Changing a nanobody against a HEPN domain-containing protein

The target, a HEPN domain-containing protein: MSPALQKLLEERKIMRIRRDPALVAKEVAAAKADLKDAKESLALKKSKWATIQGYYAMFHSARALLHEKGFREKSHHALLVAVRELYASEIERSLMQEFEHGMYLRQEADYGLKFSERGAQDVIETAEKMLERTKAVLKLK

The starting binder, a 115-residue nanobody: QLQLVESGGGLVQAGGSMRLSCAASRNIDDDLVGWHRQAPGKQRELVAKIGVYSTFYADSVKGRFTISRDNTKNTVYLQMNSLKVEDTAVYYCAARNFDDGPLYWGQGTQVTVSS

A model of the two together, with the target as the first chain:
């Protein structure tokens, strides 16, 4: 167990849970649904909603990966760190950096009312990559 | 309950370098920290930000500015190289927790680039 993951457990920012394939499947389904919604929002020029929905597609992809390892996150930051540590050999560092940027763009859309069509596009592209990588790691079609 | 104090500003000739520091009053490991600037008569703009795994730079400073952090000192830095007169501004440090919450601002430090 990496020091970063151990620190998250000690600080109760993640928790061990019983592995449940139904929870993993539910998160993957949520990721697919949010990605579809994000693309529809972008097509309607609703860049704020596309950004938020695209971020949550990333979030649900990451949560599926975390649940597969028998953990549950207490926060978005803990999710990011835990997935990076648990899947360092399966998920490229650059994709995790894109996920972190998506968190920033979601905060700006939610709280700063700052968003753009290009930012929404970037978030959706990252969400697509994350979902495809998640399906590959979980050996799903 | 986060206080941010910027330092390192001052007068520098064009082409010169300067390093800004942002000291935080508590641990900022879980915060997204950014540098913003406001030139006279202009709106405040994001210059650079740093998270756990990523950095971002405004196009106008890419290749010239570098953001970094030292979490053991609760400090974020902005190294500014190849400075231009257009970089003249008050520079502000800002932080927000990744898990949402208030956006905290420092009081700012003046950077003046003379030709």
């Amino acid at each position: 167990m990496s020091p970063a993951l151990q620190k998250l457990l000690e600080e109760r920012k993640i928790m061990r849970i019983r592995r449940d394939p139904a929870l993993v499947a539910k998160e993957v389904a949520a990721a697919k649904a949010d990605l579809k919604d994000a693309k529809e929002s972008l097509a309607l020029k609703k860049s704020k909603w596309a950004t938020i929905q695209g971020y949550y597609a990333m979030f649900h992809s990451a949560r599926a990966l975390l649940h597969e390892k028998g953990f549950r996150e207490k926060s978005h930051h803990a999710l990011l760190v835990a997935v990076r540590e648990l899947y360092a050999s399966e998920i490229e560092r650059s994709l995790m950096q894109e996920f972190e940027h998506g968190m920033y763009l979601r905060q700006e859309a939610d709280y700063g009312l700052k968003f753009s069509e290009r930012g929404a596009q970037d978030v959706i592209e990252t969400a697509e990559k994350m979902l495809e990588r998640t399906k590959a790691v979980l050996k799903l079609k | 309950q986060l206080q941010l104090v910027e330092s390192g500003g001052g007068l520098v000739q064009a082409g010169g370098s300067m390093r800004l520091s942002c000291a935080a009053s508590r641990n900022i490991d879980d915060d997204l920290v950014g540098w913003h600037r406001q030139a006279p008569g202009k709106q405040r703009e994001l210059v650079a930000k740093i998270g756990v795994y990523s950095t971002f730079y405004a196009d106008s400073v890419k290749g010239r500015f570098t953001i970094s952090r030292d979490n053991t000192k609760n400090t974020v830095y902005l190294q500014m190289n190849s400075l231009k007169v257009e970089d003249t501004a008050v520079y502000y440090c800002a932080a927000r927790n990744f898990d949402d919450g208030p956006l905290y601002w420092g009081q700012g430090t003046q950077v003046t680039v003379s030709s």

The site is mostly helical. One stretch of the target presents Ser75, His76 and His77, and another runs from Gln97 to Tyr111, mixing charged and polar side chains with Met103 and Tyr104. The binder meets them with its loops CDR1, CDR2 and CDR3. All structures and outcomes here are computed predictions, untested by experiment. Each mutant is made from, and compared with, the best design so far, called the incumbent.

Under L32F, predicted binding to the target is far better. In CDR1, Leu32 touches only target Tyr104, whereas the phenylalanine also reaches Glu100, Met103 and Gln107. A broad ring probably covers this helical surface more fully. This mutant becomes the incumbent.

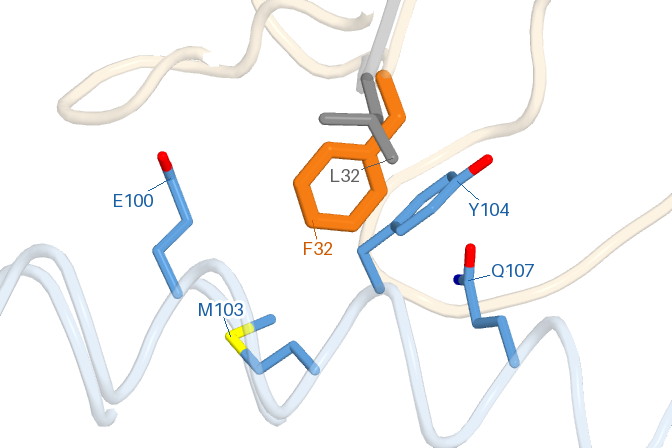
L32F is shown with the old side chain gray, the new one orange, and target Glu100, Met103, Tyr104 and Gln107 blue. In every panel, a dashed line is a polar contact in that particular model; the description keeps to bonds found in a majority of the models.

With K49F and D100L, the modelled binder appears to bind much less tightly. In CDR2, Phe49 rests against target His101 but lacks the lysine's hydrogen bond to it. In CDR3, Leu100 gives up the aspartate's salt bridge to target Arg106 and hydrogen bonds to Gln107 and Tyr111. Either loss of polar pairing could be responsible.

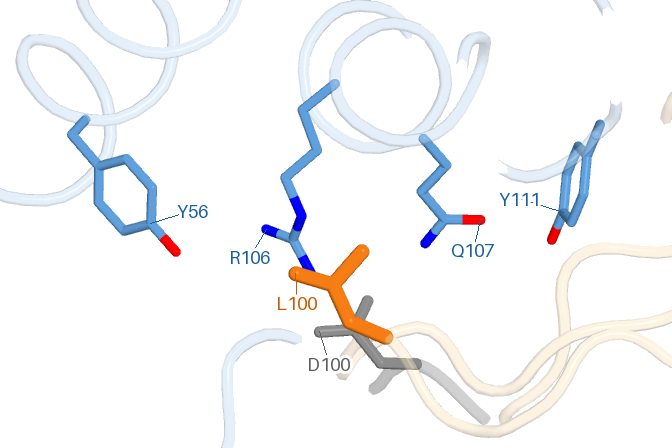
D100L is shown with target Arg106, Gln107 and Tyr111.

Against the target, the F32H form is predicted to perform far worse than the incumbent. Histidine keeps target Tyr104 and hydrogen-bonds to Gln107, but loses Glu100 and Met103. A smaller, polar ring seems a poor substitute for broad nonpolar contact.

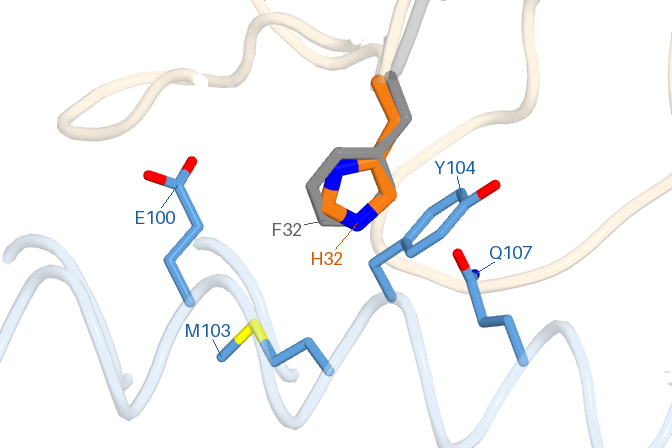
F32H is shown with target Glu100, Met103, Tyr104 and Gln107.

Carrying V52T, the binder is expected to bind better than the incumbent. This CDR2 residue keeps its backbone hydrogen bond to target Glu100 and now also touches and hydrogen-bonds to His77. Threonine offers a hydroxyl in a valine-like shape, which may help in this setting. The change is kept alongside L32F.

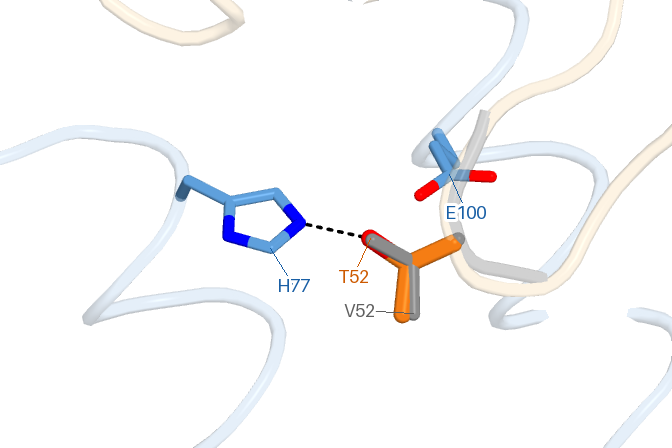
V52T is shown with target His77 and Glu100.

With R96F and F98T, computed binding weakens sharply. In CDR3, Phe96 gains target Tyr104 but loses the arginine's salt bridge to Glu108 and its contact with Tyr111. Thr98 leaves target His77, and its backbone bond moves from Gln107 to Arg106. This mutant alone cannot divide the blame.

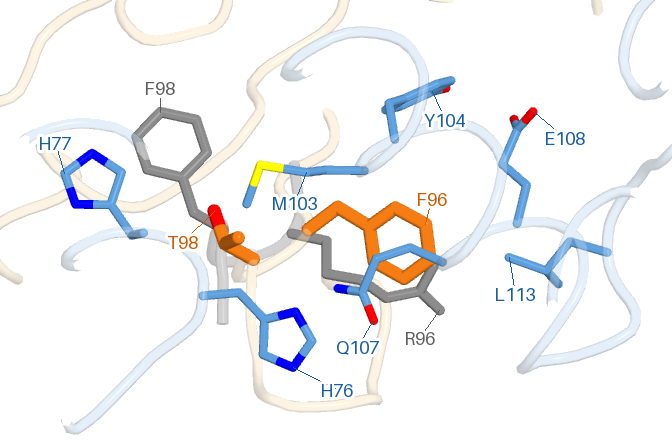
R96F and F98T are shown with target His77, Tyr104, Gln107 and Glu108.

In this model, D99T appears to leave the binder far worse at binding. Asp99, in CDR3, hydrogen-bonds to target Ser75 and the backbone of His76 and His77. Of these bonds threonine keeps only that to His76, while adding a backbone bond to target Arg106. A carboxylate often suits the exposed amides at the start of a helix, which may be its role here.

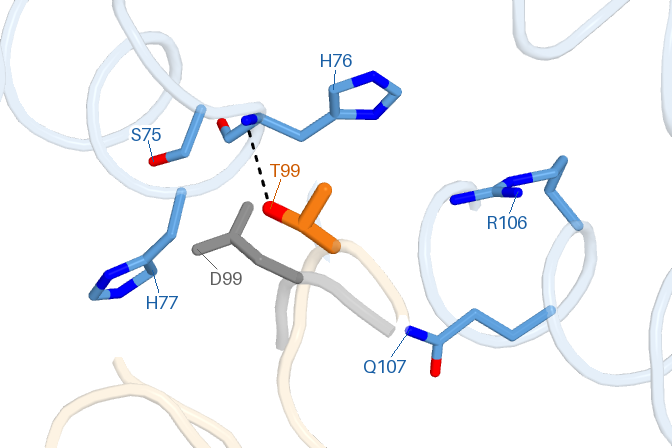
D99T is shown with target Ser75, His76, His77 and Arg106.

Under D99H, predicted binding is far worse. Histidine still leans on target Ser75 but makes none of the aspartate's hydrogen bonds, suggesting that simply occupying this spot is not enough.

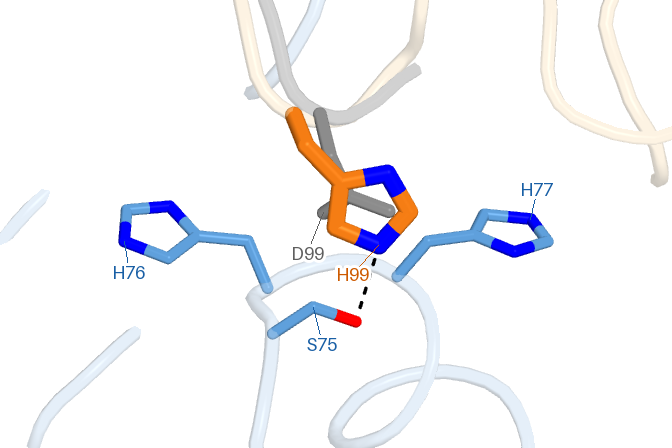
D99H is shown with target Ser75, His76 and His77.

With F32I, the modelled binder appears to bind less tightly. Like the original leucine, isoleucine reaches only target Tyr104, giving up Glu100, Met103 and Gln107. The position evidently rewards breadth as well as hydrophobicity.

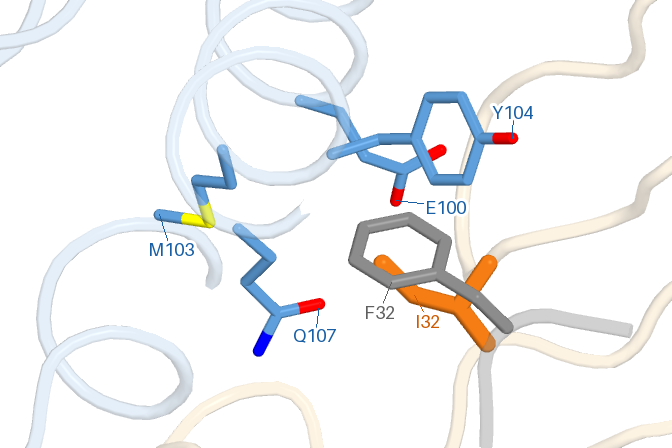
F32I is shown with target Glu100, Met103, Tyr104 and Gln107.

The S54G form is predicted to perform on a par with the incumbent. This CDR2 position loses its side-chain hydrogen bond to target Glu100 and its packing against Gln97 and Glu100. Its backbone bond to Glu100 survives and may be what matters. The incumbent keeps Ser54.

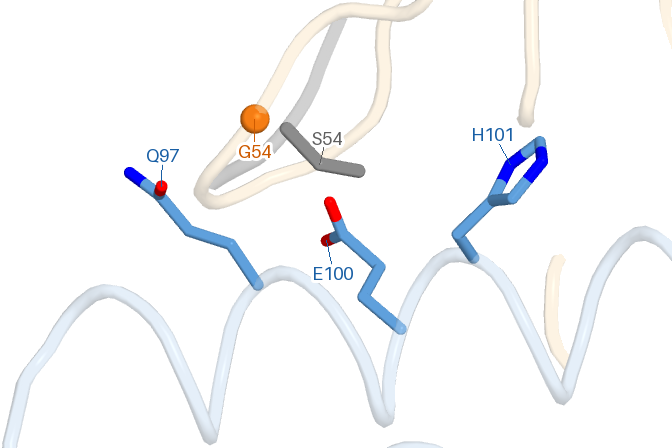
S54G is shown with target Gln97, Glu100 and His101.

Carrying G51N, the binder is expected to bind far worse than the incumbent. Gly51, in CDR2, only grazes target Glu100. Asparagine presses against that residue, while binder Phe32 loses touch with it and Thr52 stops packing against target His77. Crowding is a plausible cause, and a new salt bridge from binder Asp59 to target Arg118 does not compensate.

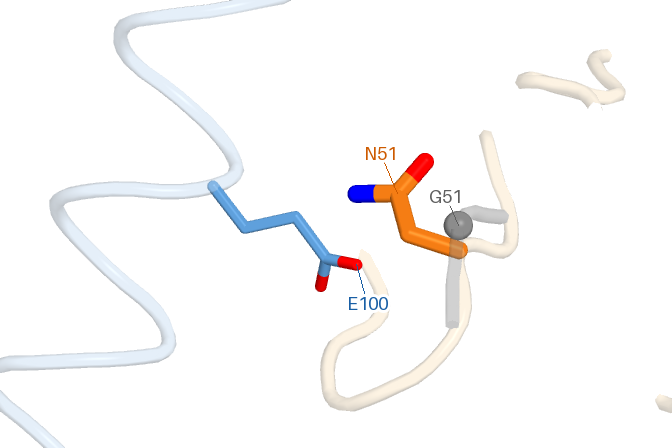
G51N is shown with target Glu100.

With T52I and F98Q, computed binding improves. Ile52 gives up the threonine's contacts with target His77 but retains the backbone bond to Glu100. Where Phe98 lay against target His77, Gln98 hydrogen-bonds to both His77 and Glu100 and touches Met103. Binder Asp30 also regains contact with His77. Neither change can be credited alone, and both enter the incumbent.

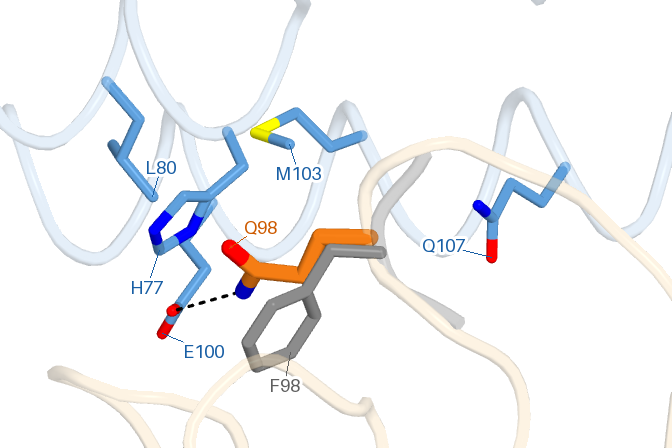
F98Q is shown with target His77, Glu100, Met103 and Gln107.

In this model, D99E appears to leave the binder worse at binding. Glutamate preserves the charge and the hydrogen bond to target Ser75, yet loses those to the backbone of His76 and His77. Its extra carbon probably carries the carboxylate out of position.

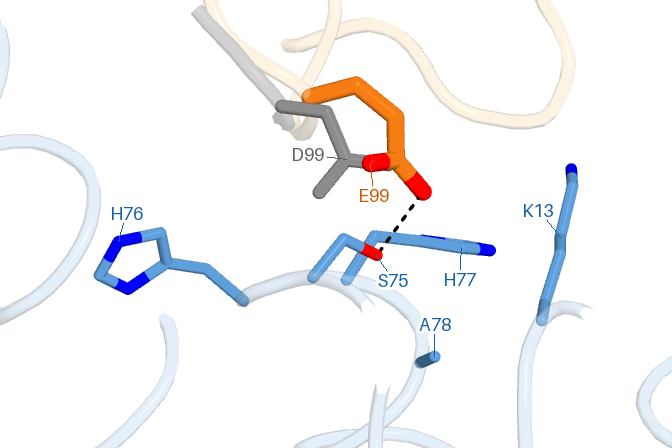
D99E is shown with target Ser75, His76 and His77.

Under R96F, now made alone, predicted binding is far worse. The ring again finds target Tyr104 at the expense of the Glu108 salt bridge and the Tyr111 contact, and binder Phe32 loses target Gln107. This change is harmful without F98T, probably because arginine supplies both charge and reach.

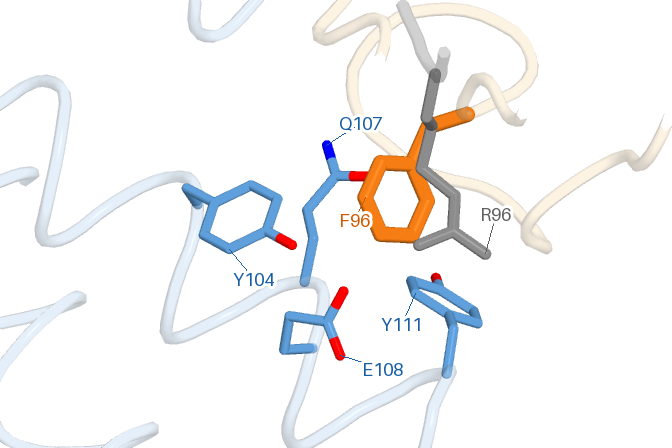
R96F is shown with target Tyr104, Gln107, Glu108 and Tyr111.

With I52K, the modelled binder appears to bind about as tightly. Lysine keeps the backbone bond to target Glu100, as every residue tried here does, and adds contact with His77 and Val81. The extra contact brings no clear benefit, so Ile52 stays.

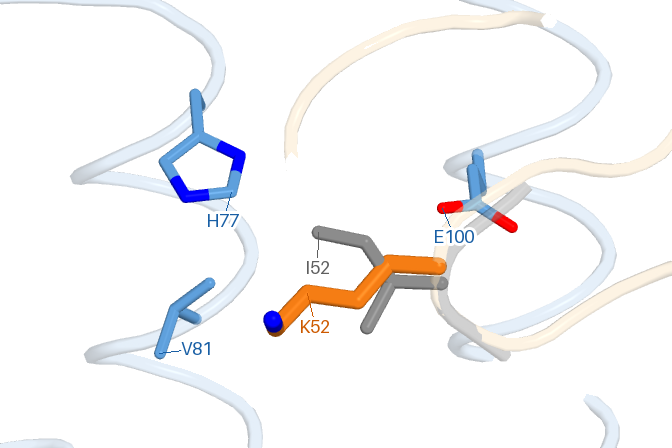
I52K is shown with target His77, Val81 and Glu100.

The form with F56I and D100S is predicted to perform worse than the incumbent. In CDR2, Ile56 maintains contact with target His101 and adds Tyr104, although binder Lys49 loses its hydrogen bond to His101. Ser100 has no salt bridge to target Arg106 and scarcely reaches Gln107 and Tyr111. Losing the aspartate is a likely cause, but it is not isolated.

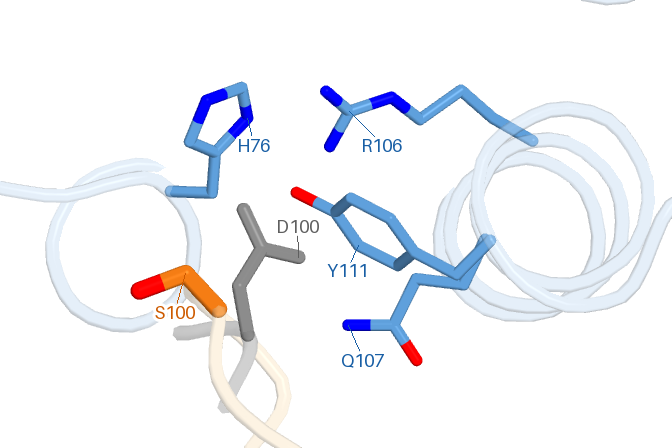
D100S is shown with target Arg106, Gln107 and Tyr111.

Carrying Q98M, the binder is expected to bind much like the incumbent. Methionine lies against target His77 and keeps the backbone bond to Gln107, without the glutamine's hydrogen bonds to His77 and Glu100. Those bonds therefore look dispensable, a caution against using them to explain the earlier gain. Gln98 stays.

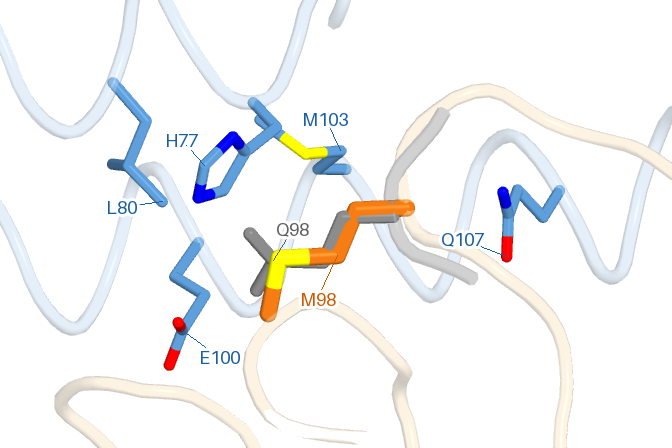
Q98M is shown with target His77, Glu100, Met103 and Gln107.

With N97S, computed binding holds steady. This CDR3 residue bonds to target Gln107 through its backbone, which serine does too. The incumbent keeps Asn97.

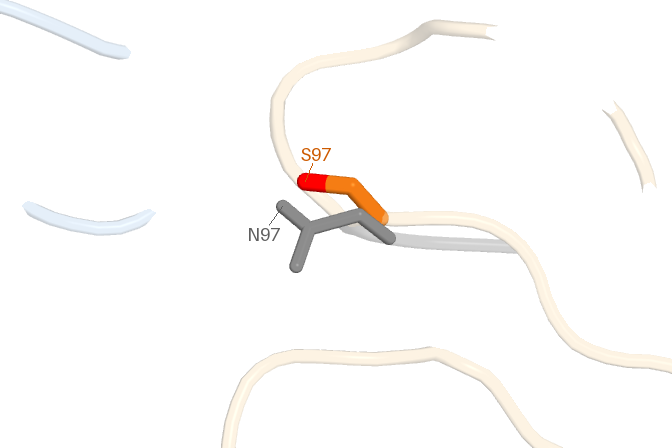
N97S is shown with no target residue close enough to draw.

In this model, G51Y and N97Q together appear to leave the binder far worse at binding. Binder position 97 keeps its backbone bond to target Gln107. Unlike glycine, Tyr51 spreads over target Glu100, His101 and Tyr104 and hydrogen-bonds to His101, but binder Phe32 loses Glu100 and Lys49 loses its own bond to His101. The resemblance to G51N suggests crowding, though N97Q may contribute.

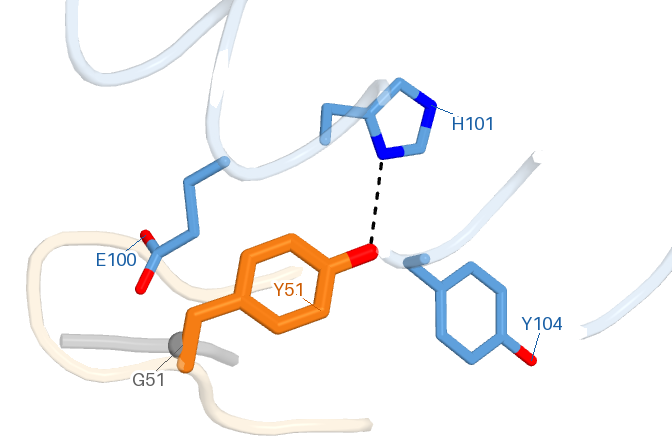
G51Y is shown with target Glu100, His101 and Tyr104.

The best design overall carries L32F, F98Q and V52I, the last reached by way of threonine. It is predicted to bind far better than the starting nanobody, with a confidently modelled interface.

Its sequence: QLQLVESGGGLVQAGGSMRLSCAASRNIDDDFVGWHRQAPGKQRELVAKIGIYSTFYADSVKGRFTISRDNTKNTVYLQMNSLKVEDTAVYYCAARNQDDGPLYWGQGTQVTVSS

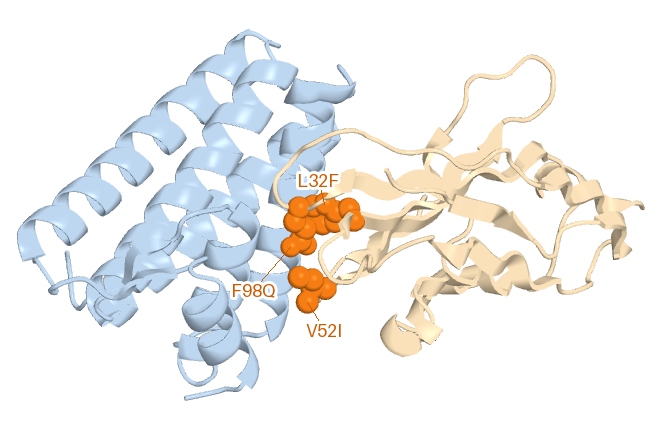
The final complex is shown with the target pale blue, the binder pale orange, and side chains that differ from the start as orange spheres.

The predictions favor a broad nonpolar ring at binder position 32, lying across target Glu100, Met103, Tyr104 and Gln107, together with well-placed charges in CDR3. Arg96 pairs with target Glu108, and Asp99 fits target Ser75 and the neighboring backbone better than even glutamate does. Asp100, facing target Arg106, and Lys49, facing target His101, also look worth keeping, though they are tested only in paired changes.

Binder positions 52, 54, 97 and 98 bond through their backbones and accept some variety: isoleucine or lysine at 52, serine or glycine at 54, asparagine or serine at 97, and glutamine or methionine at 98. The predictions disfavor adding bulk at Gly51, placing a smaller or polar side chain at 32, and trading salt bridges for hydrophobic contact.